Minibinder design against a Flavobacteriales thymidine kinase

The target is thymidine kinase from Flavobacteriales.

Target sequence: MVYILTGDIQTGKSYALNAWLKNKSNVVGLLSLCNTDGTRNFTDIRNKQTFSMHANDKDTEEQKIYVGRFIFSKLAFEMANSIIQFEVHQTDYTYLIVDELGKLELKQSGLYVSTRKLATKFEGETNTHLILVVRSALLDQVIEHYNLKPHKILHKADLKLL

Starting minibinder sequence: VTEAERELFRIRYELFLQLEEEYMDKRDRGDPDGLPFTSDDFYRYWKFFIKMYDKLQAGDDEAFLEIFAEFLEELAEDA

Folding the sequences together gives this model.
């Protein structure tokens, strides 16, 4: 089944996901969380490992992604994409989470490489589910861009029903 | 961390991605038994790459080089 977890900016979707998965052993994928200092990390759910999304001063310009005031690492996104792609080929989970699809992915950048055909692998599945995190302002664009059919819309309060 | 050490890290990472792609391709064809490695091997190597990347990006050169040495020892034992 394909689920889309949506909500407005800063509604705590990723924190709700993080709280929800702590009591589960069958959840894999990628979280994107904001630290208290405003920096952002990816979290590999299976390995429980967190890594910075941000570029280092010694990275070349070709290794950087500029998003507003943020300078992200292309290598961080390559690692995130590889984690997602590898988990798709595994069978030992119930939920695969991709947090978050946004403006980078609408430009075929960021996590797009691992996610462009991801939903088709889950649309017919009854025992394995994909959860895509998308803010409400981008929801219609992401549905069209990824050609998502069929799917179910969730809000953070609905996580308790899974 | 020297430019040579950063380049060696990138070379090892690119080789790992090629091996992962071959693994995934054989899984898609339903022939995982024809691989010299398992999914647990890839998870173990992912743990090393994530740790090395995180220390490198934080500028913690001492930790990066320590983890890189451990990674190279793991590769030698697997050979």
């Amino acid at each position: 089944m394909v689920y889309i977890l949506t909500g407005d900016i800063q509604t705590g979707k990723s924190y709700a996901l993080n709280a929800w998965l702590k009591n589960k052993s069958n959840v894999v994928g990628l979280l994107s969380l904001c630290n208290t200092d405003g920096t952002r990390n990816f979290t590999d759910i299976r390995n429980k490992q967190t890594f910075s999304m941000h570029a280092n001063d010694k990275d070349t310009e070709e290794q950087k992604i500029y998003v507003g005031r943020f300078i992200f690492s292309k290598l961080a996104f390559e690692m995130a994409n590889s984690i997602i792609q590898f988990e798709v080929h595994q069978t030992d989970y119930t939920y695969l989470i991709v947090d978050e699809l946004g403006k980078l992915e609408l430009k075929q950048s960021g996590l797009y490489v691992s996610t462009r055909k991801l939903a088709t692998k889950f649309e017919g599945e009854t025992n394995t589910h994909l959860i895509l995190v998308v803010r409400s302002a981008l929801l219609d664009q992401v549905i069209e861009h990824y050609n998502l059919k069929p799917h179910k819309i969730l809000h953070k309060a609905d996580l308790k029903l899974l | 961390v020297t430019e040579a050490e950063r380049e060696l890290f990138r070379i090892r990472y690119e080789l790992f991605l090629q091996l992962e792609e071959e693994y995934m391709d054989k899984r898609d064809r339903g022939d995982p038994d024809g691989l010299p490695f398992t999914s647990d091997d890839f998870y173990r190597y992912w743990k090393f790459f994530i740790k090395m990347y995180d220390k490198l990006q934080a500028g913690d050169d001492e930790a990066f080089l320590e983890i890189f040495a451990e990674f190279l020892e793991e590769l030698a034992e697997d050979a």

All structures, contacts and effects on binding described here are computed predictions, not measurements.

1. The binder mutation R10I is predicted to be harmful relative to the starting design, which serves as the template until a variant improves on it. R10, in the first helix, lies against target Q63. The variant has no reliable docked pose, so any reason is tentative, but a short hydrophobic branch may suit this polar neighbor less well than a long, flexible arginine.

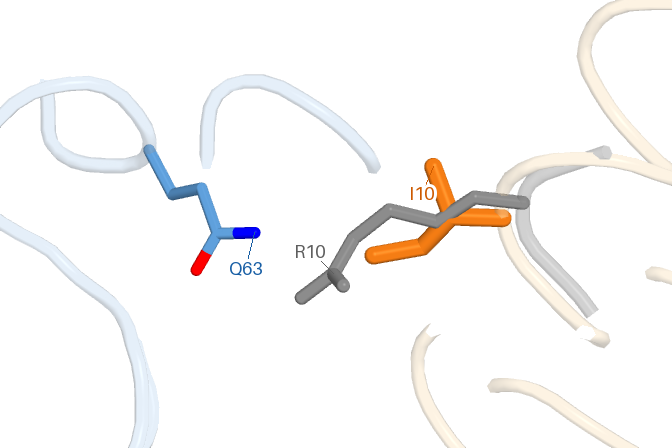
R10I beside target Q63, with the old side chain in gray, the new one in orange and target residues in blue. In every panel, a dashed line is a polar contact in that particular model; the text goes by what most predictions agree on, which may be fewer bonds.

2. Together, F42M and I50M in the second helix are expected to hurt. In the template, F42 rests on target F86, while I50 nestles among target D44, Q49, F51 and M79. Flexible methionines may fit these surfaces less firmly, but the variant cannot be placed with confidence and neither mutation can be singled out.

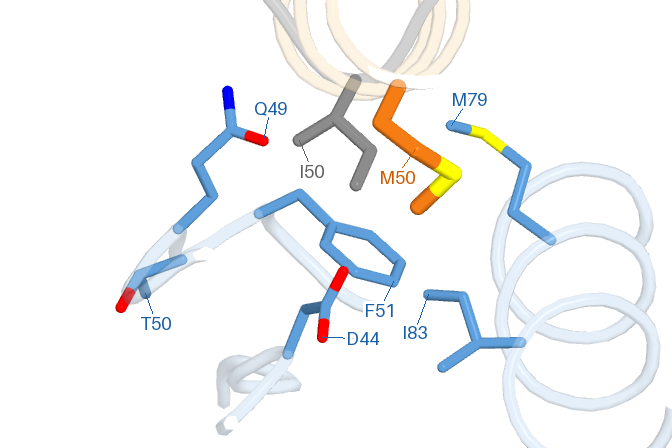
I50M laid onto the earlier design's pose, with target D44, Q49, F51 and M79.

3. E20Q is predicted to be helpful. E20, in the first helix, only packs against target F86, whereas Q20 keeps that contact and adds a hydrogen bond to the backbone of target S82. The amide can donate a hydrogen bond, as a carboxylate cannot, and it removes a charge from beside an aromatic ring. Either could explain the gain. This variant becomes the template.

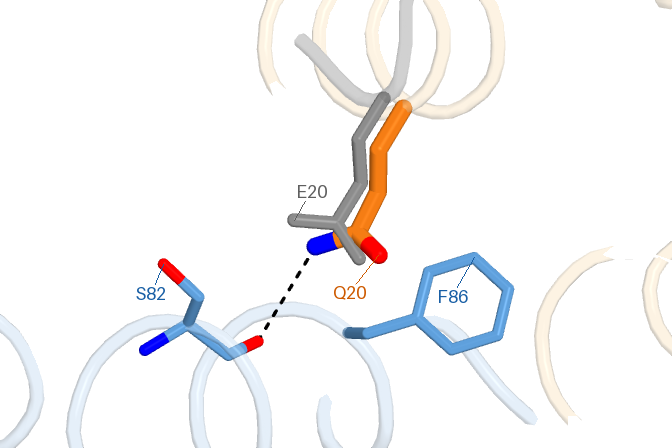
E20Q with target S82 and F86.

4. The variant combining Y13S and F42Y is expected to hurt. Y13, in the first helix, covers target L75 and M79, but serine only grazes L75. Y42 still meets target F86, as phenylalanine did. Uncovering the hydrophobic patch is a plausible cause, although the added hydroxyl at 42 may contribute. New hydrogen bonds from binder R10 to target Q63 and from binder Q20 to target S82 do not compensate.

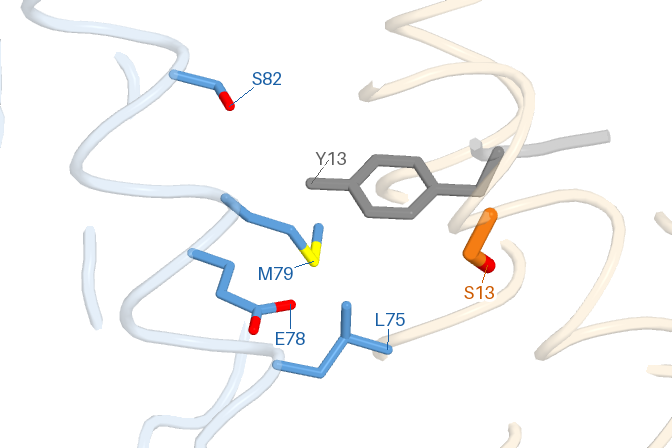
Y13S with target L75, E78, M79 and S82.

5. S39N is predicted to be harmless, with no real gain. S39, in the second helix, only brushes target F86 and Q90, and the longer asparagine reaches Q90 with a hydrogen bond. Meanwhile, binder Y43 loses its hydrogen bond to target E87. The exchange may simply balance out, and the template keeps serine.

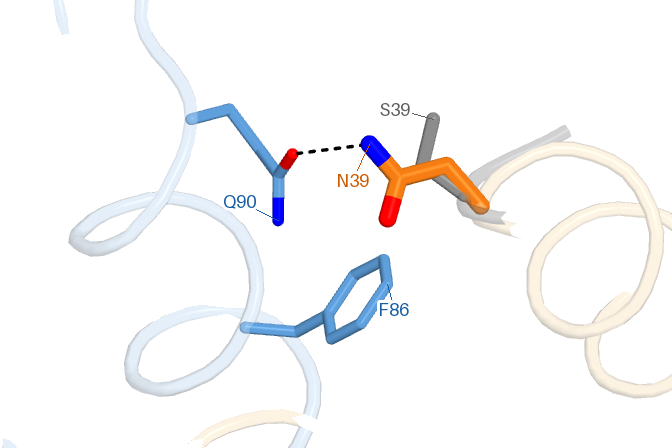
S39N with target F86 and Q90.

6. Pairing I50L with Q57M is expected to hurt badly. Besides I50's packing, the template has hydrogen bonds from Q57, late in the second helix, to target D59 and the backbone of target H54, and from Q57's own backbone to target N56. Methionine cannot replace the side-chain bonds, and leucine shifts the branch point at 50. No dependable pose emerges to show which change matters more.

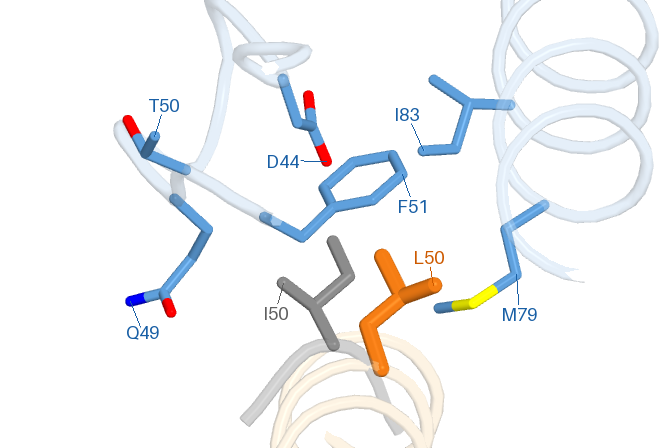
I50L laid onto the earlier design's pose, with target D44, Q49, F51 and M79.

7. D28L with Y43I is predicted to be very harmful. In the template, D28 in the first helix hydrogen-bonds to target H89. Y43 in the second helix hydrogen-bonds to target R46 and E87 and lies against both, as well as target F86. The two replacements strip polar groups from polar partners, which may explain the loss, but the variant's placement is uncertain and their effects cannot be separated.

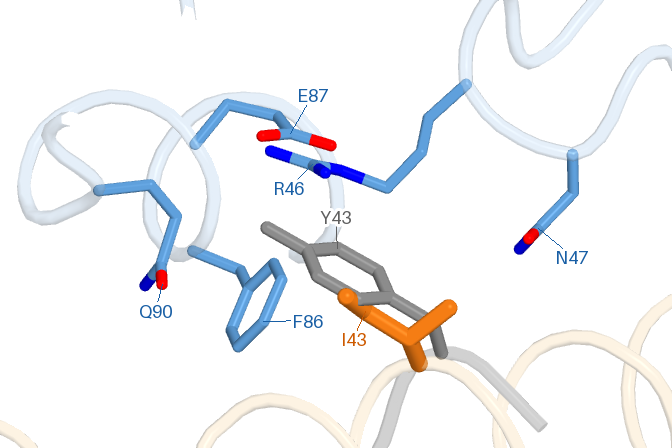
Y43I with target R46, N47, F86, E87 and Q90.

8. Lengthening an acid in the second helix, D54E, is expected to make little difference. Both side chains lie against target F51 and hydrogen-bond to the backbone of target S52, so this spot seems to accommodate either length. Binder Q20 loses its bond to the target S82 backbone, and binder I50 its contact with target D44, at no evident cost. The template retains D54.

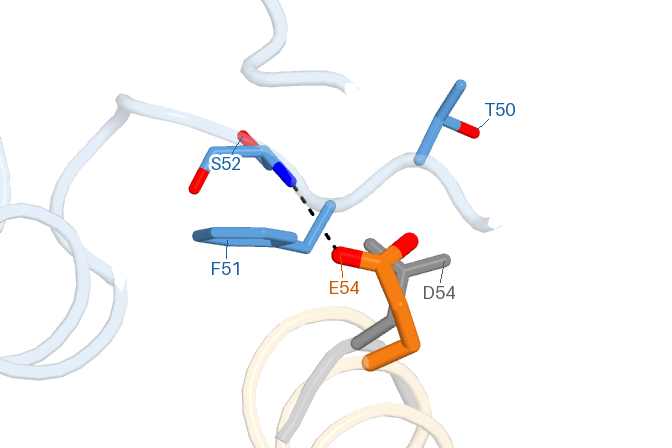
D54E with target T50, F51 and S52.

9. F42I is predicted to be very helpful. Both residues pack against target F86, so the contacts alone do not explain the size of the gain. Binder Q20, Y23, M24 and Y43 also surround that ring, and a compact hydrophobic side chain may let them settle around it better than a second ring does. I42 joins Q20 in the template.

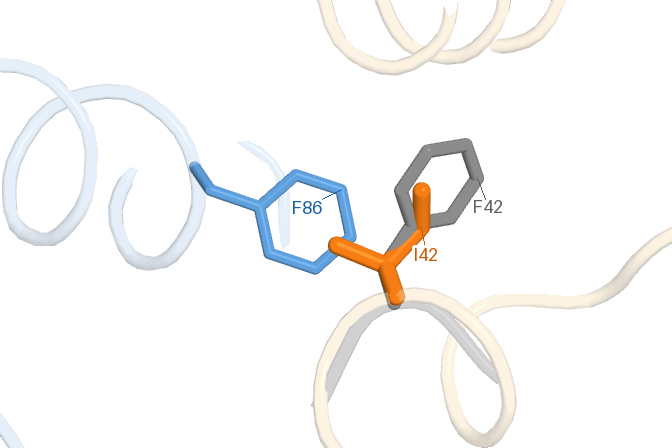
F42I with target F86.

10. Shortening the amide with Q20N is expected to hurt severely. N20 still touches target F86 but loses the hydrogen bond to the target S82 backbone. Binder S39 also leaves target F86, and binder Y43 no longer packs against target E87. Since that hydrogen bond disappears harmlessly in variant 8, it is probably not the whole explanation. Glutamine's extra length may help seat this entire region.

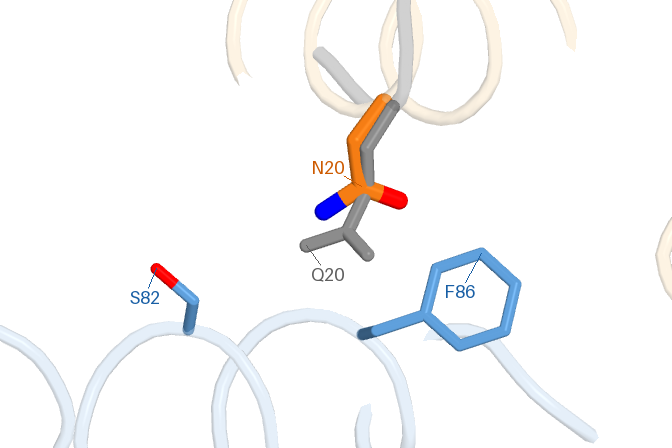
Q20N with target S82 and F86.

11. W46R and K47V, neighbors in the second helix, are together predicted to be helpful. W46 lies on target M79, S82 and I83. The binder's new R46 keeps the I83 contact and forms salt bridges with target D44 and E87, despite approaching the like charge of the target's own R46. V47 packs against target N47 and Q49 as lysine did, without the backbone hydrogen bond to Q49. Binder Q20 gains a bond to target S82, while binder Y43 loses contact with target E87. The salt bridges are an attractive explanation, but neither mutation is tested alone. Both enter the template.

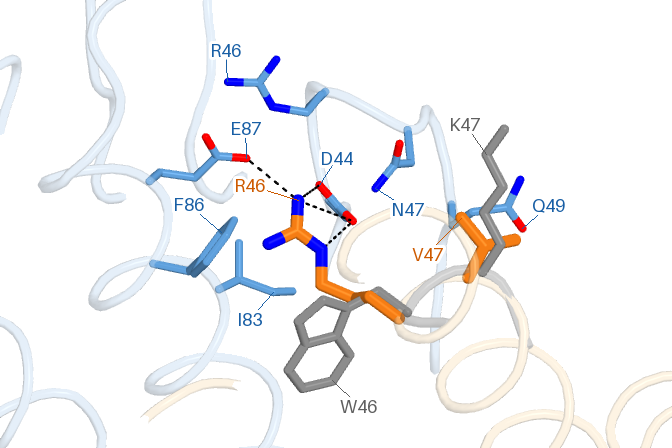
W46R and K47V with target D44, R46, N47, Q49, I83 and E87.

12. The pair R27K and K51S is predicted to be harmless but no improvement. K27, in the first helix, reproduces arginine's hydrogen bonds to target Q90 and the backbone of target H89, suggesting that either long basic donor serves. In the second helix, K51 hardly reaches target Q49, whereas S51 hydrogen-bonds to it, as does the backbone of binder V47. Neither mutation is kept.

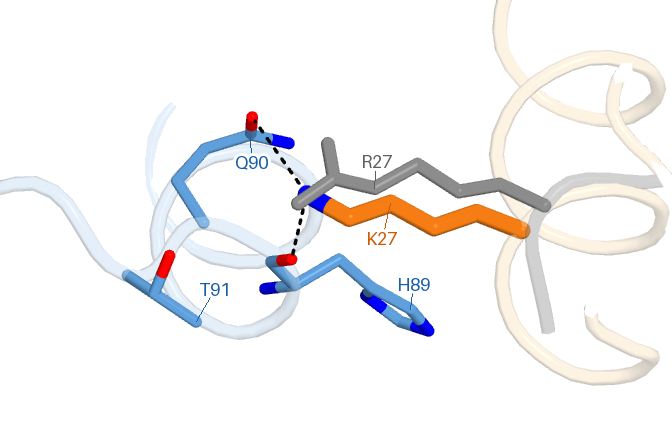
R27K with target H89, Q90 and T91.

13. Y23F plus I67L is expected to neither help nor hurt. F23, in the first helix, sits against target F86 just as tyrosine does, so the hydroxyl appears dispensable. Position 67, in the third helix, has no lasting contact with the target as either residue. Binder F9 picks up a contact with target L75, to no clear effect, and the template is unchanged.

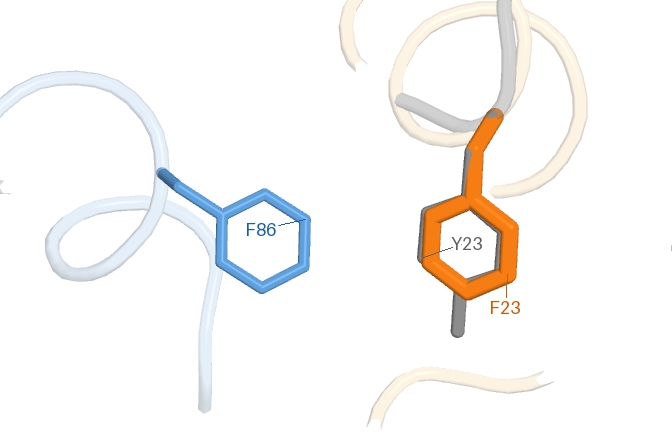
Y23F with target F86.

14. Combining Y43R and I50F is predicted to be strongly harmful. R43 still lies against target R46 and F86, but it replaces tyrosine's hydrogen bond to that arginine with a nearby like charge. The bulkier F50 keeps target D44, F51 and M79 and trades Q49 for I83. Binder R46 loses its salt bridge to target D44, and binder Q20 its bond to target S82. Repulsion at 43, crowding at 50 or both could be responsible.

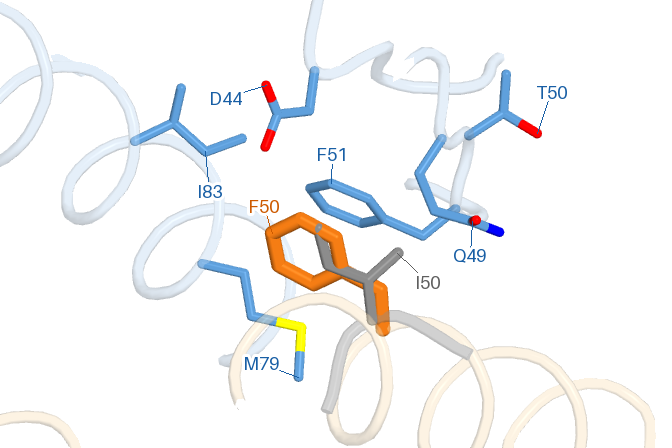
I50F with target D44, Q49, F51, M79 and I83.

15. I42T is expected to hurt. Threonine is also branched and still touches target F86, but it offers the ring less hydrophobic surface. Elsewhere, binder R27 loses its hydrogen bond to target Q90. Binder R46 loses its salt bridge to target E87, though it also moves away from the target's R46. Taken with F42I, this suggests that the position needs to be nonpolar as well as compact.

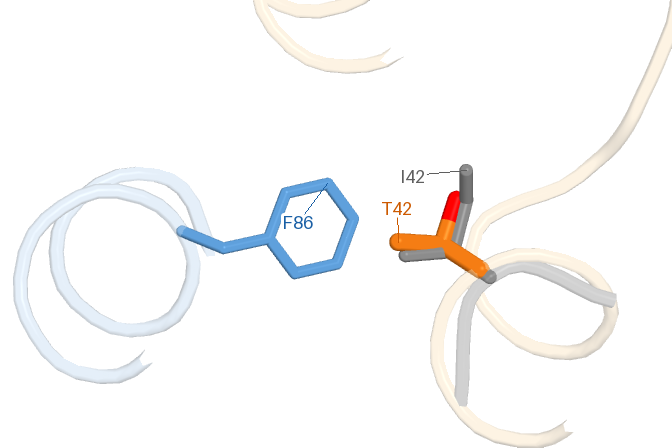
I42T with target F86.

16. On its own, K51S is predicted to be harmless. Serine again turns lysine's marginal contact with target Q49 into a hydrogen bond, and the backbone of binder V47 bonds to Q49 too. Binder E14 moves away from the like-charged target E78, while binder I50 loses touch with target D44. These shifts bring no net benefit, perhaps because exposed hydrogen bonds merely replace bonds to water. K51 stays.

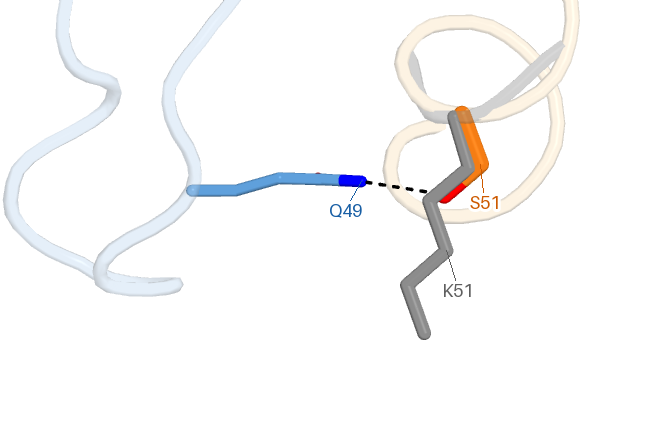
K51S with target Q49.

17. Repeated on the current template, S39N is expected to have no appreciable effect. Serine's contact with target F86 gives way to an asparagine hydrogen bond with target Q90. As in variant 5, that bond buys nothing overall, and S39 remains.

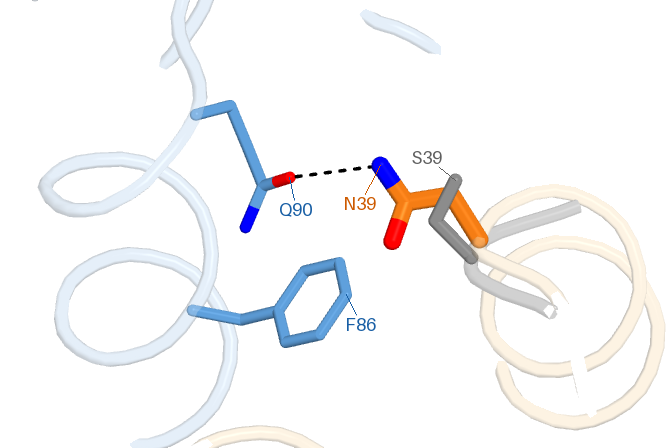
S39N with target F86 and Q90.

The best design is variant 11, which carries E20Q, F42I, W46R and K47V. It is predicted to bind far better than the starting design, and its interface is modelled with confidence.

Final minibinder sequence: VTEAERELFRIRYELFLQLQEEYMDKRDRGDPDGLPFTSDDIYRYRVFFIKMYDKLQAGDDEAFLEIFAEFLEELAEDA

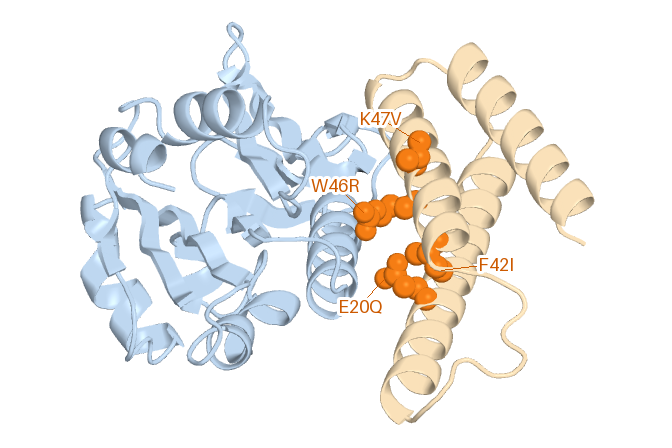
The whole final complex, with the target in pale blue, the binder in pale orange and side chains that differ from the start as orange spheres.

The predictions favor a binder that fits closely around target F86. The clearest preferences are a compact hydrophobic isoleucine at binder position 42, over phenylalanine or threonine, and glutamine at 20, reaching target S82, over glutamate or asparagine. Either tyrosine or phenylalanine serves at 23. Nearby, they favor arginine at binder position 46, bridging target D44 and E87, in combination with valine at 47.

A second hydrophobic patch, target F51, L75 and M79, is covered by binder Y13, I50 and Y53, the last of which is never varied. Polar anchors surround the two patches: binder R10 at target Q63, a basic residue at 27 and D28 at target H89 and Q90, Y43 at target R46, and Q57 at the target's H54 to D59 loop.

The predictions argue against making these anchors hydrophobic, shrinking Y13, replacing I50 or putting a positive charge at 43, although only R10I among those changes is tested alone. They tolerate the swaps tried at binder positions 39, 51 and 54, but show no reward for extra hydrogen bonds to target Q49 or Q90.